Mutations in an antibody Fv modelled against NADH dehydrogenase [ubiquinone] 1 alpha subcomplex subunit 2

A lone phenylalanine, set in a tight loop between two stretches of strand, is the most distinctive residue of the site examined here. It belongs to NADH dehydrogenase [ubiquinone] 1 alpha subcomplex subunit 2, an accessory subunit of mitochondrial complex I. All structures and effects on binding described below were predicted by a model, and none is an experimental finding.

Target sequence: MAAAAASRGIGAKLGLREIRIHLCQRSPGSQGVRDFIEKRYVELKKANPDLPILIRECSDVQPKLWARYAFGQEKNVPLNNFSADQVTRALENVLKPEASTED

Starting Fv: VH: EVQLVESGGGVVQPGRSLRLSCAASGFTFKNYSMHWVRQAPGKGPEWVAVIGYDGSEKHSADSVKGRFTISRDNSFNTLYLQMNSLGPEDTAVYYCARGGWAFGDEGNNYDEYFWGQGTLVTVSS VL: QSVLTQPPSVSGAPGQRVTISCTGSSSNIGAGFTVHWYQQLPGRAPKLLIFDDAERASGVPDRFSGSKSGTSASLAITGLQTEDEAYYYCQSLDDSSDGLVFGGGTKVTVL

In silico complex, binder last:
């Protein structure tokens, strides 16, 4: 495995501290997020027992994934019109450590 | 009111050291991460270093790593930057800046990132 | 030098709309890191204008707005006023350098 795959980047140094998922209870744009919560959230939480994952339902909010790191730094990933599979991949992408040279 | 006041800048020869200080007031200093950011004449800002709220986590830009050390004293509400082996490329106005609120559910306190007035460092031979 | 690319200048007449682009890469804006915008008056320190992509800092009028899409962000100023003449900088986080990254700045000129 090439040295370029070594673990570097904010996740390795700043550490992921919290995930928040915002969604609208009714809008079509949040349907994939609602489906993800119904079908896949428990599995995801079991895989990440020490990471706070907050689900925030609000009227007329655009669905977003927020990741908070050390020093108050954040990512957001819009989830508008994502399928449940796309939401799952977005979550997995945020949760994965940086590329590793482990074999 | 939030205030950040930098001091310790000046003119120095290449290879010398300086220590910058930043006195903080008007907010709960120990609850925020803090940054040093520099701005060379006529250029955009360049991040230098960050330190977490309790001082246990630090990170610096590659351009200053090994030469500059960020630190803080929460008893005196003061941020520091120790700058060693200075070169002409380090000439800039150095700002301290309040980072984001570091705690989870309390994150709705002041999201406003605030910069001090800066202190000028000139490295010339 | 600047990791985020901004136009060096934009101009508009009073009352017009101007936009400032901020182009990053997959290691910063494209990775989803939030974008902040600062206003810097001549001889002064930068001041927070927009945080978290689109949220206005305290006291910032609603004629300032921000947005983010893909690897780019944008600051819009509507109803341009003479006091808006300043340098504007975008800022994000970059996971390849493990730190904050800034744009080179955009001078807004009011004609």
């Amino acid at each position: 495995m090439a040295a370029a795959a070594a673990s570097r980047g904010i996740g390795a140094k700043l550490g992921l501290r919290e995930i928040r998922i915002h969604l609208c209870q009714r809008s079509p744009g949040s349907q994939g997020v609602r489906d993800f919560i119904e079908k896949r959230y428990v599995e995801l939480k079991k895989a990440n027992p020490d990471l706070p994952i907050l689900i925030r339902e609000c009227s007329d909010v655009q669905p977003k994934l927020w990741a908070r790191y050390a020093f108050g730094q954040e990512k957001n990933v819009p989830l508008n019109n994502f399928s449940a599979d796309q939401v799952t991949r977005a979550l997995e992408n945020v949760l994965k450590p940086e590329a590793s040279t482990e074999d | 009111e939030v205030q950040l006041v930098e001091s310790g800048g000046g003119v120095v020869q290449p290879g010398r050291s300086l220590r910058l200080s930043c006195a903080a007031s008007g907010f709960t200093f120990k609850n925020y991460s803090m940054h040093w950011v520099r701005q060379a004449p006529g250029k955009g800002p360049e991040w230098v270093a960050v330190i977490g709220y309790d001082g246990s986590e630090k990170h610096s830009a590659d351009s200053v790593k090994g030469r500059f050390t960020i630190s803080r004293d929460n008893s005196f509400n003061t941020l520091y930057l120790q700058m060693n082996s200075l070169g002409p490329e380090d000439t800039a106005v150095y700002y301290c800046a309040r980072g984001g609120w570091a705690f989870g559910d309390e994150g709705n306190n002041y999201d406003e990132y605030f910069w001090g007035q800066g202190t000028l460092v000139t490295v010339s031979s | 030098q600047s990791v985020l690319t901004q136009p060096p200048s934009v101009s508009g007449a009073p009352g017009q709309r101007v936009t400032i682009s901020c182009t990053g890469s997959s290691s910063n804006i494209g990775a989803g890191f939030t974008v902040h915008w600062y206003q810097q008056l001549p001889g002064r320190a930068p001041k927070l204008l927009i945080f978290d992509d689109a949220e206005r800092a305290s006291g910032v009028p609603d004629r300032f707005s921000g947005s983010k899409s893909g690897t780019s962000a944008s600051l819009a100023i509507t109803g341009l006023q003479t006091e808006d003449e300043a340098y504007y900088y975008c800022q994000s986080l970059d996971d390849s350098s493990d730190g904050l990254v800034f744009g080179g700045g955009t001078k807004v000129t009011v004609l």

Binder residues are labelled VH or VL and numbered sequentially along each chain, without an antibody numbering scheme. Each trial was made from, and compared with, the best design so far. This was initially the starting Fv, which the model could not place on the target with confidence.

Trial 1. VL p.Ala31Phe, in CDR-L1, ranked lower than the starting design. The mutation exchanged a methyl group for an aromatic ring, but neither version had a reliable position on the target, so no contact could account for the decline. VL Ala31 was retained.

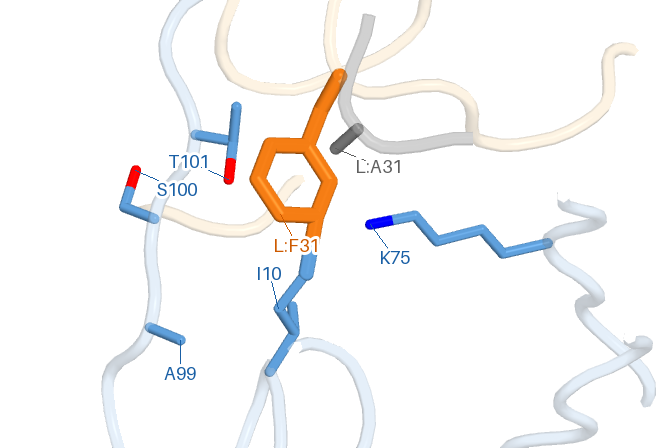
VL p.Ala31Phe near target Ile10 and Lys75, with the old side chain in gray, the new one in orange and target residues in blue. Throughout, dashed lines are the polar contacts of just the one model drawn; the text follows the consensus of the predictions, so the two can differ.

Trial 2. VH p.Ile51Glu in CDR-H2, together with VL p.Asp98Asn in CDR-L3, gave a poorer predicted binder. One mutation put a charge in place of a hydrophobic side chain, and the other neutralised an acid. The binding mode remained uncertain, their effects could not be separated, and both were dropped.

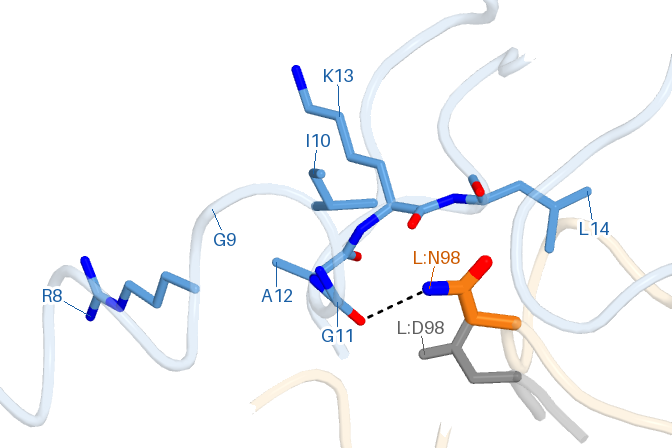
VL p.Asp98Asn with target residues Arg8 to Leu14.

Trial 3. With VL p.Phe33Met in CDR-L1 and VL p.Leu100Val in CDR-L3, predicted binding was reduced. Both positions stayed hydrophobic, although the first lost its ring and the second became shorter. There was still no dependable interface to interpret, and the starting design stood.

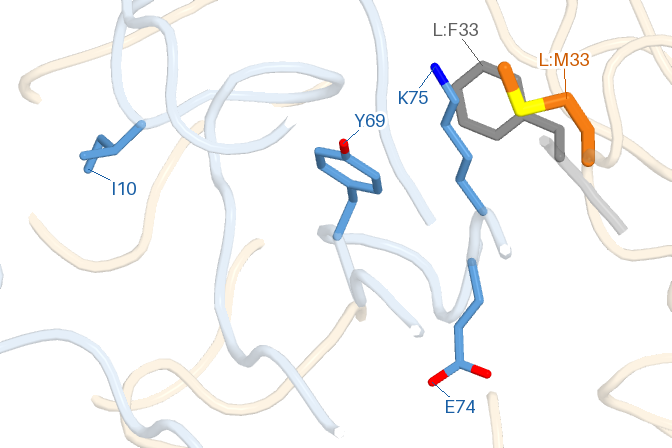
VL p.Phe33Met with target Ile10, Tyr69, Glu74 and Lys75.

Trial 4. VH p.Phe103Asp, in CDR-H3, made the Fv far more likely to bind, by the model. A credible pose emerged, in which the aspartate grazed target Phe71 and Gly72. So light a contact hardly explained the gain, but a small acid may have suited this arginine-rich surface better than a bulky ring. The variant became the best design so far.

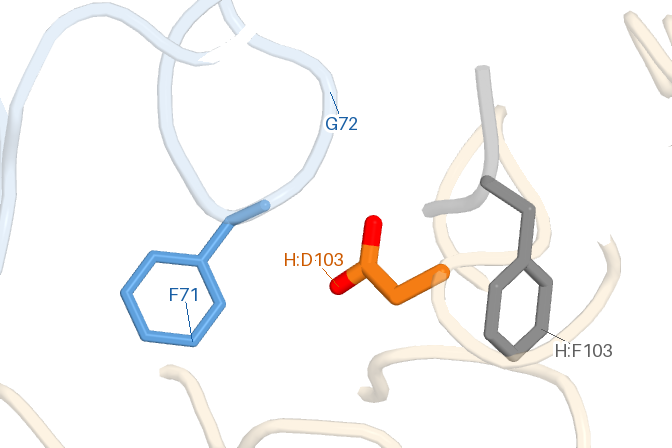
VH p.Phe103Asp beside target Phe71 and Gly72, with the old binder laid onto the new pose.

Trial 5. VH p.Asp103Ser ranked lower. The serine only brushed target Arg68, whereas the aspartate had lain by target Phe71 and Gly72, and VH His59 stopped packing against target Ile10. Since serine is also small and polar, the carboxylate itself probably contributed, beyond the mere removal of the ring. VH Asp103 was kept.

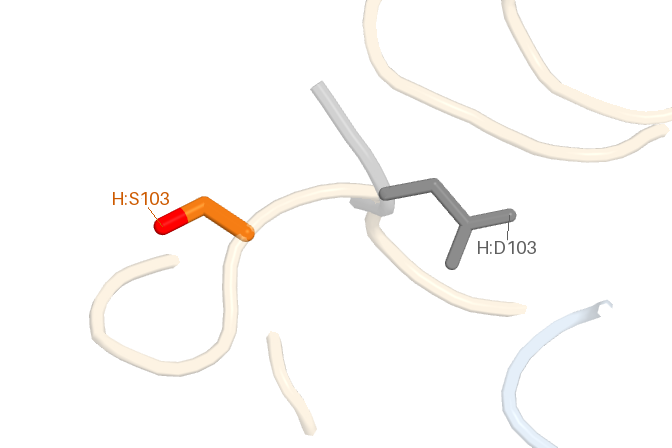
VH p.Asp103Ser, with the old binder laid onto the new pose and no target residue close enough to be drawn.

Trial 6. For VH p.Glu57Tyr, in CDR-H2, predicted affinity was much lower. The glutamate had formed a salt bridge with target Arg17 and rested against target Phe71; with tyrosine, the model no longer settled on a pose. Loss of the charge, crowding by the ring, or both may have been responsible. The mutation was discarded.

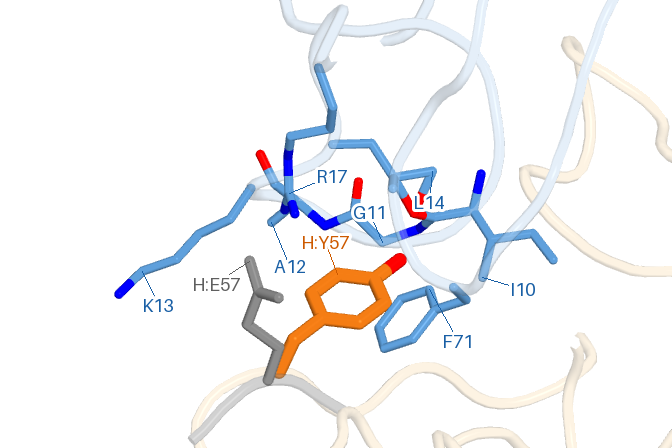
VH p.Glu57Tyr near target Lys13, Arg17 and Phe71, with the variant laid onto the earlier design's pose.

Trial 7. VL p.Asp98Glu improved predicted binding. The aspartate had packed against target Gly9, while the glutamate lay against target Ile10 and Lys13 and formed a salt bridge with the lysine. Its extra methylene plausibly supplied the necessary reach. VH Asp103 also gained a hydrogen bond to the backbone of target Phe71, and VH His59 moved from target Ile10 to that phenylalanine. Although VH Lys65 came close to the like charge of target Lys13, the mutation was carried forward.

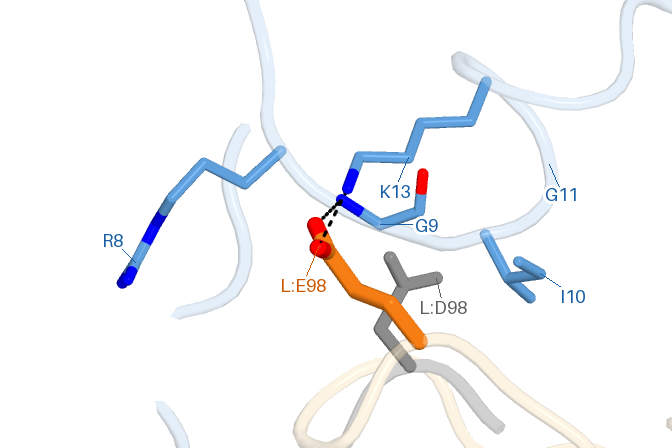
VL p.Asp98Glu with target Gly9, Ile10 and Lys13.

Trial 8. VH p.Trp101Arg in CDR-H3 and VL p.Leu93Pro in CDR-L3 together made binding less likely, by the model. The tryptophan had packed against target Arg68 and Gly72, which the arginine scarcely reached. The proline kept the leucine's contact with target Gln73 but not that with target Ile10. As the pose shifted, VL Phe33 gained packing on target Leu14 and Tyr69, while hydrogen bonds from VH Asp103 and VH Tyr113 disappeared. Poorer hydrophobic fit or repulsion between arginines could have contributed, and neither mutation was kept.

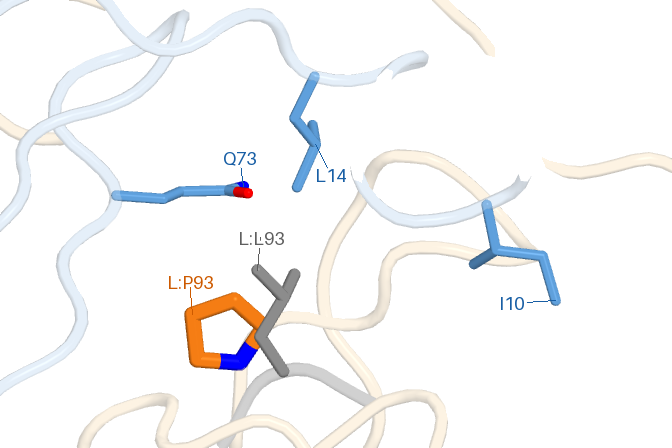
VL p.Leu93Pro with target Ile10, Leu14 and Gln73.

Trial 9. VH p.Gly99Ile, at the base of CDR-H3, was a poorer predicted binder. The glycine had made no consistent contact, and the isoleucine only skimmed target Phe71 and Gln73. The Fv nevertheless moved, and VH Trp101 gained a main-chain hydrogen bond with target Gly72. Meanwhile, VH Tyr113 lost its bond to target Gln73, and VL Phe33 left target Ile10. The added bulk seemed to act mainly by repositioning the interface, and this variant was set aside.

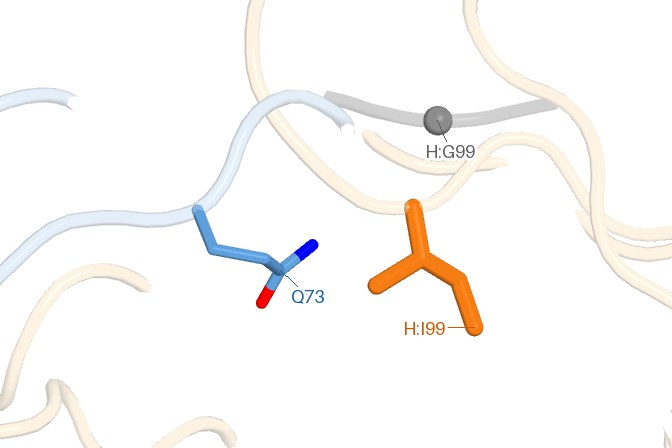
VH p.Gly99Ile near target Gln73, with the old binder laid onto the new pose.

Trial 10. VH p.Asn109Tyr, in CDR-H3, ranked far lower. The asparagine had no persistent partner, whereas the tyrosine packed against target Arg20 and Arg68, and VH His59 lost contact with target Phe71. Aromatic rings often pair well with arginine, so the new contacts did not explain the size of the decline; the ring may have disturbed the loop. VH Asn109 was retained.

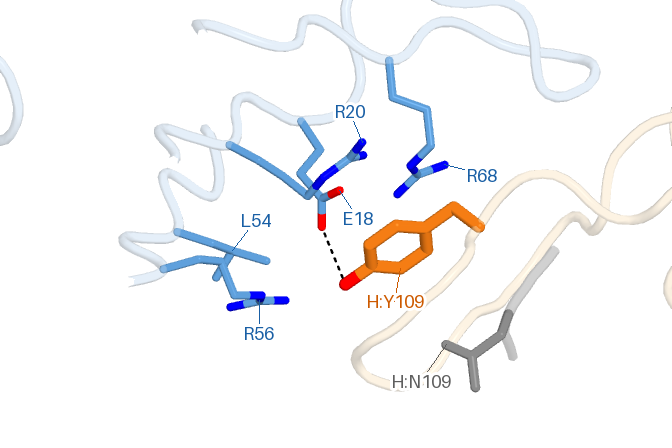
VH p.Asn109Tyr with target Glu18, Arg20 and Arg68.

Trial 11. Predicted binding was reduced by VH p.Gly104Thr, also in CDR-H3. Neither residue made lasting contact with the target, which left the result without a direct explanation. Glycine permits backbone angles that a β-branched residue resists, and the loop may have needed that freedom next to VH Asp103. The glycine stayed.

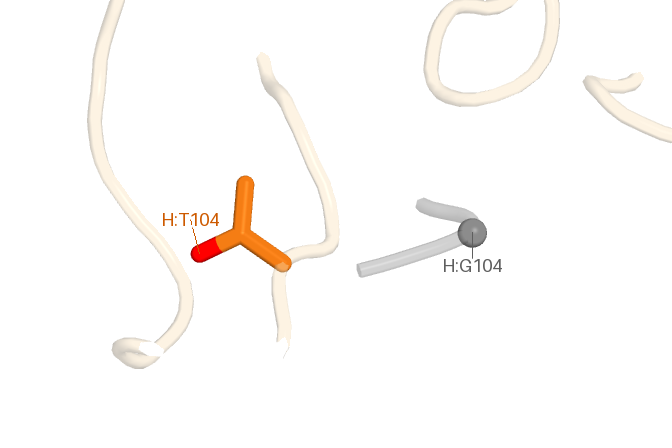
VH p.Gly104Thr, with the old binder laid onto the new pose and no target residue close enough to be drawn.

Trial 12. VH p.Gly99Ile combined with VL p.Thr34Val, in CDR-L1, gave higher predicted affinity, and both were carried forward. The isoleucine lightly touched target Phe71 to Gln73. The valine, like the threonine, packed against target Glu74 and shared a main-chain hydrogen bond with it. In the shifted pose, VH Trp101 gained packing on target Arg17 and a bond to the backbone of target Tyr69, and VH His59 returned to target Ile10. VH Lys65 moved clear of target Lys13, although the VH Glu57 salt bridge and the VH Tyr113 hydrogen bond were lost. The isoleucine alone had ranked lower in trial 9, so the valine made the difference in this pairing; whether it would help alone was not tested.

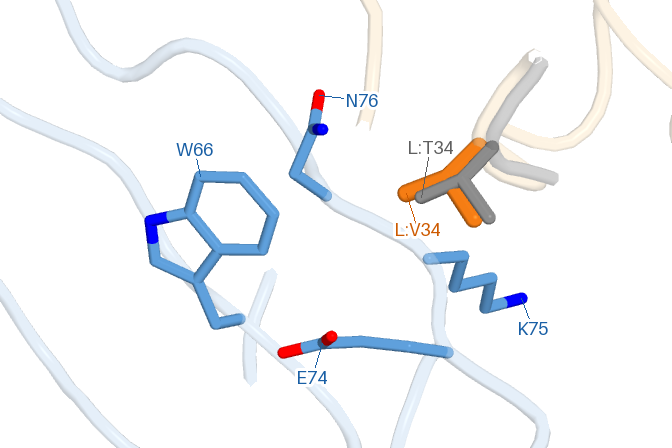
VL p.Thr34Val with target Trp66, Glu74, Lys75 and Asn76.

Trial 13. VH p.Trp101Asp with VL p.Leu100Lys was a far poorer predicted binder. The tryptophan had packed against target Arg17, Arg68, Tyr69, Gly72 and Gln73 and bonded to the target backbone, whereas the aspartate merely grazed target Arg68 and Gly72. The lysine brushed target Phe71 and Gly72 in place of the leucine's slight contact with target Gln73. The pose moved, and VH Asp103 lost contacts with target Arg17, Phe71 and Gly72. Removal of the broad indole was a plausible cause, although the lysine could have contributed. Both were rejected.

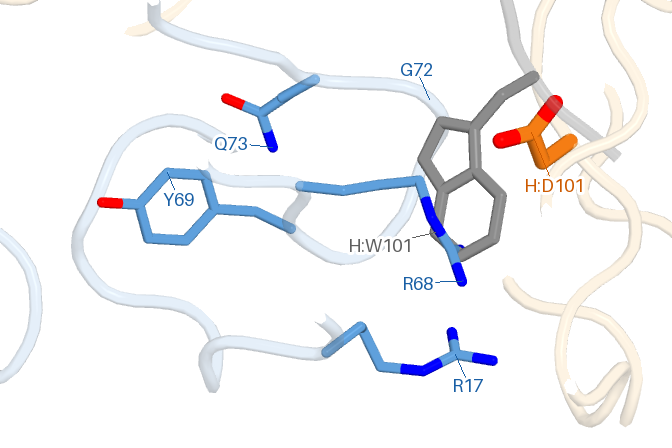
VH p.Trp101Asp with target Arg17, Arg68, Tyr69, Gly72 and Gln73.

Trial 14. VH p.His59Phe in CDR-H2 and VH p.Tyr110Pro in CDR-H3 left predicted binding essentially unchanged. The phenylalanine extended the histidine's packing on target Gly9 and Ile10 to target Arg8 and Lys13, but could not reproduce its hydrogen bond to the backbone of target Ile10. The proline gave up the tyrosine's faint contact with target Arg68, and the backbones of VH Asp103 and VH Asn108 lost bonds to target Arg17 and Arg68, respectively. Wider packing may have offset these losses. The best design so far remained that of trial 12.

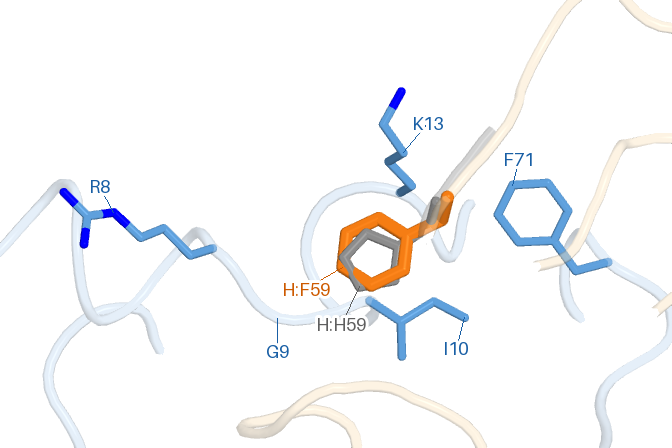
VH p.His59Phe with target Arg8, Gly9, Ile10, Lys13 and Phe71.

Trial 15. After VH p.Val50Glu in CDR-H2 and VL p.Val34Arg, the Fv was far less likely to bind, by the model. VH Val50 had packed against target Phe71 and VL Val34 against target Glu74, but the variant could not be placed reliably. Long, charged side chains may have fitted poorly at these close contacts, even with a target acid available to the arginine. Their effects were not separable, and both valines were kept.

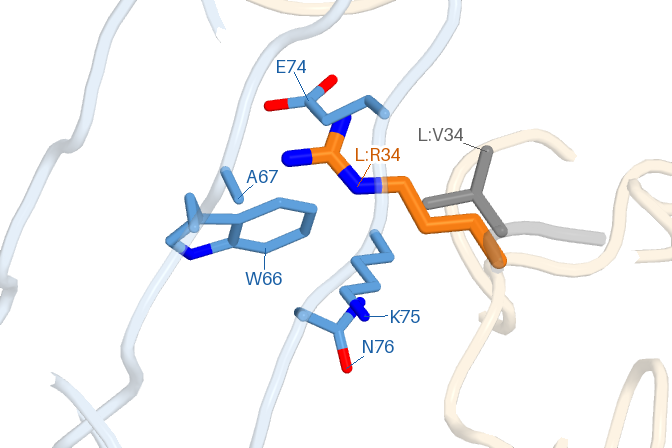
VL p.Val34Arg near target Trp66, Glu74 and Asn76, with the variant laid onto the earlier design's pose.

Trial 16. VH p.Ile51Phe ranked far lower. The isoleucine had made only glancing contact with target Phe71, yet its replacement left no trustworthy pose. This position usually points into the VH domain, so the larger ring may have distorted CDR-H2 and displaced the neighbours that met the target. The mutation was dropped.

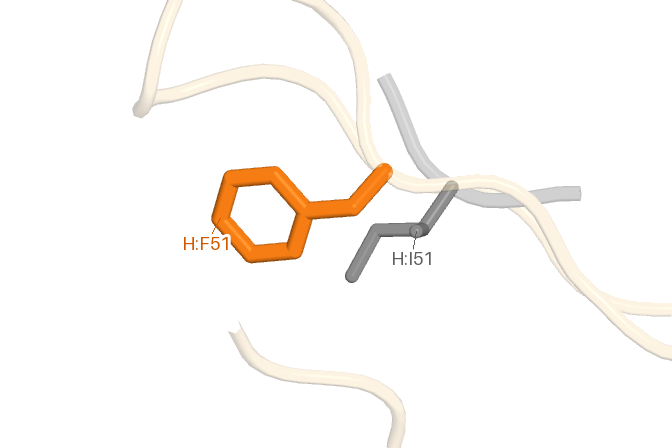
VH p.Ile51Phe, with no target residue close enough to be drawn.

Trial 17. Predicted affinity was much lower with VL p.Asp53Leu, in CDR-L2. The aspartate had hydrogen-bonded to target Asn76, which a leucine side chain cannot do, and the leucine found no stable partner. The pose shifted, restoring the VH Glu57 salt bridge but separating VH Trp101 from target Arg17 and breaking the bonds of VH Asp103 to target Arg17 and Phe71. This suggested that the peripheral polar contact helped to orient the whole Fv. VL Asp53 was retained.

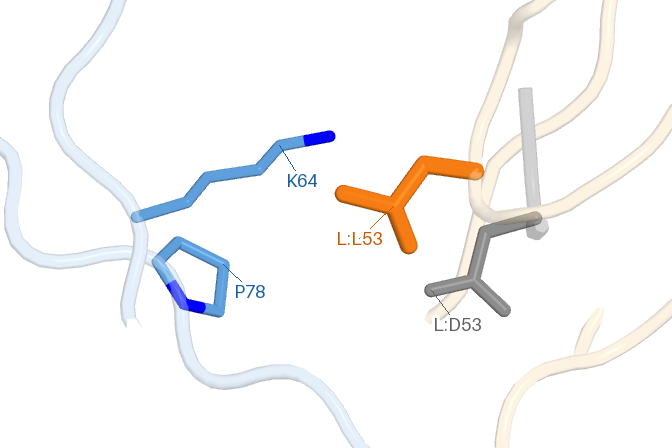
VL p.Asp53Leu near target Lys64 and Pro78, with the old binder laid onto the new pose.

Trial 18. VH p.Gly52Ser in CDR-H2, paired with VL p.Ser96Gln in CDR-L3, reduced predicted binding. The new serine packed against target Phe71, which the glycine had only skimmed, while the light contact at VL position 96 moved from target Gly9 to Ser7. VH Trp101 gained packing on target Glu74, and VL Glu98 a main-chain bond with target Ile10, but VH Asp103 lost its backbone bond to target Arg17. These mixed changes did not clearly explain the decline, and neither mutation was adopted.

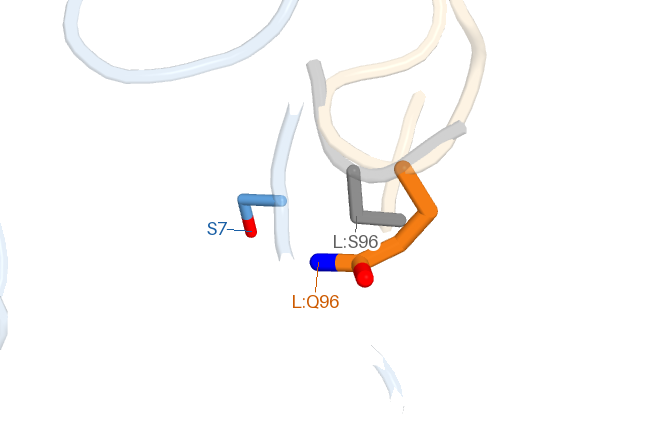
VL p.Ser96Gln beside target Ser7.

The best design overall was that of trial 12, carrying VH p.Gly99Ile, VH p.Phe103Asp, VL p.Thr34Val and VL p.Asp98Glu. It ranked far higher than the starting Fv, although its interface was predicted with only moderate confidence.

Final Fv: VH: EVQLVESGGGVVQPGRSLRLSCAASGFTFKNYSMHWVRQAPGKGPEWVAVIGYDGSEKHSADSVKGRFTISRDNSFNTLYLQMNSLGPEDTAVYYCARIGWADGDEGNNYDEYFWGQGTLVTVSS VL: QSVLTQPPSVSGAPGQRVTISCTGSSSNIGAGFVVHWYQQLPGRAPKLLIFDDAERASGVPDRFSGSKSGTSASLAITGLQTEDEAYYYCQSLDDSSEGLVFGGGTKVTVL

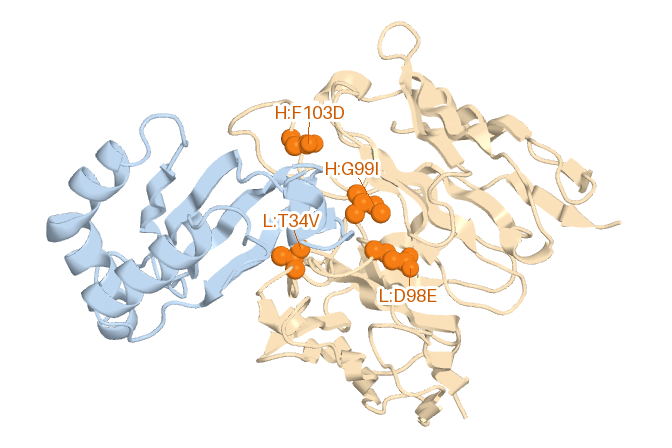
The whole final complex, with the target in pale blue, the binder in pale orange and side chains that differ from the start as orange spheres.

The predictions favored a binder that enclosed target Phe71 and bonded to the exposed backbone around it. VH Ser33, Val50 and Glu57 packed against the ring. VH Trp101 supplied a broad aromatic surface across the neighbouring strands, and at VH position 103 aspartate was preferred to both phenylalanine and serine. Small polar residues, VH Asn108 and Asn109, met target Arg20 and Arg68 through backbone or side-chain hydrogen bonds.

Along target Glu74 to Asn76, the model favored main-chain pairing through VL Gly32 and Val34, a compact side chain at VL position 34, and a hydrogen-bonding one at VL position 53. Hydrophobic VL Phe33 and Leu93 covered target Leu14, while VL Leu93 and VH His59 held target Ile10. Glutamate was preferred to aspartate at VL position 98, although its salt bridge with target Lys13 was not among the final design's principal contacts.

The predictions disfavored large rings at VH positions 51, 57, 103 and 109, threonine in place of VH Gly104, and leucine in place of VL Asp53. Charged replacements for VH Trp101, VH Val50 and VL Val34 also fared poorly, though each was tested only alongside another mutation. Overall, the model favored close fit and backbone hydrogen bonds around target Phe71 over simply adding bulk or complementary charge.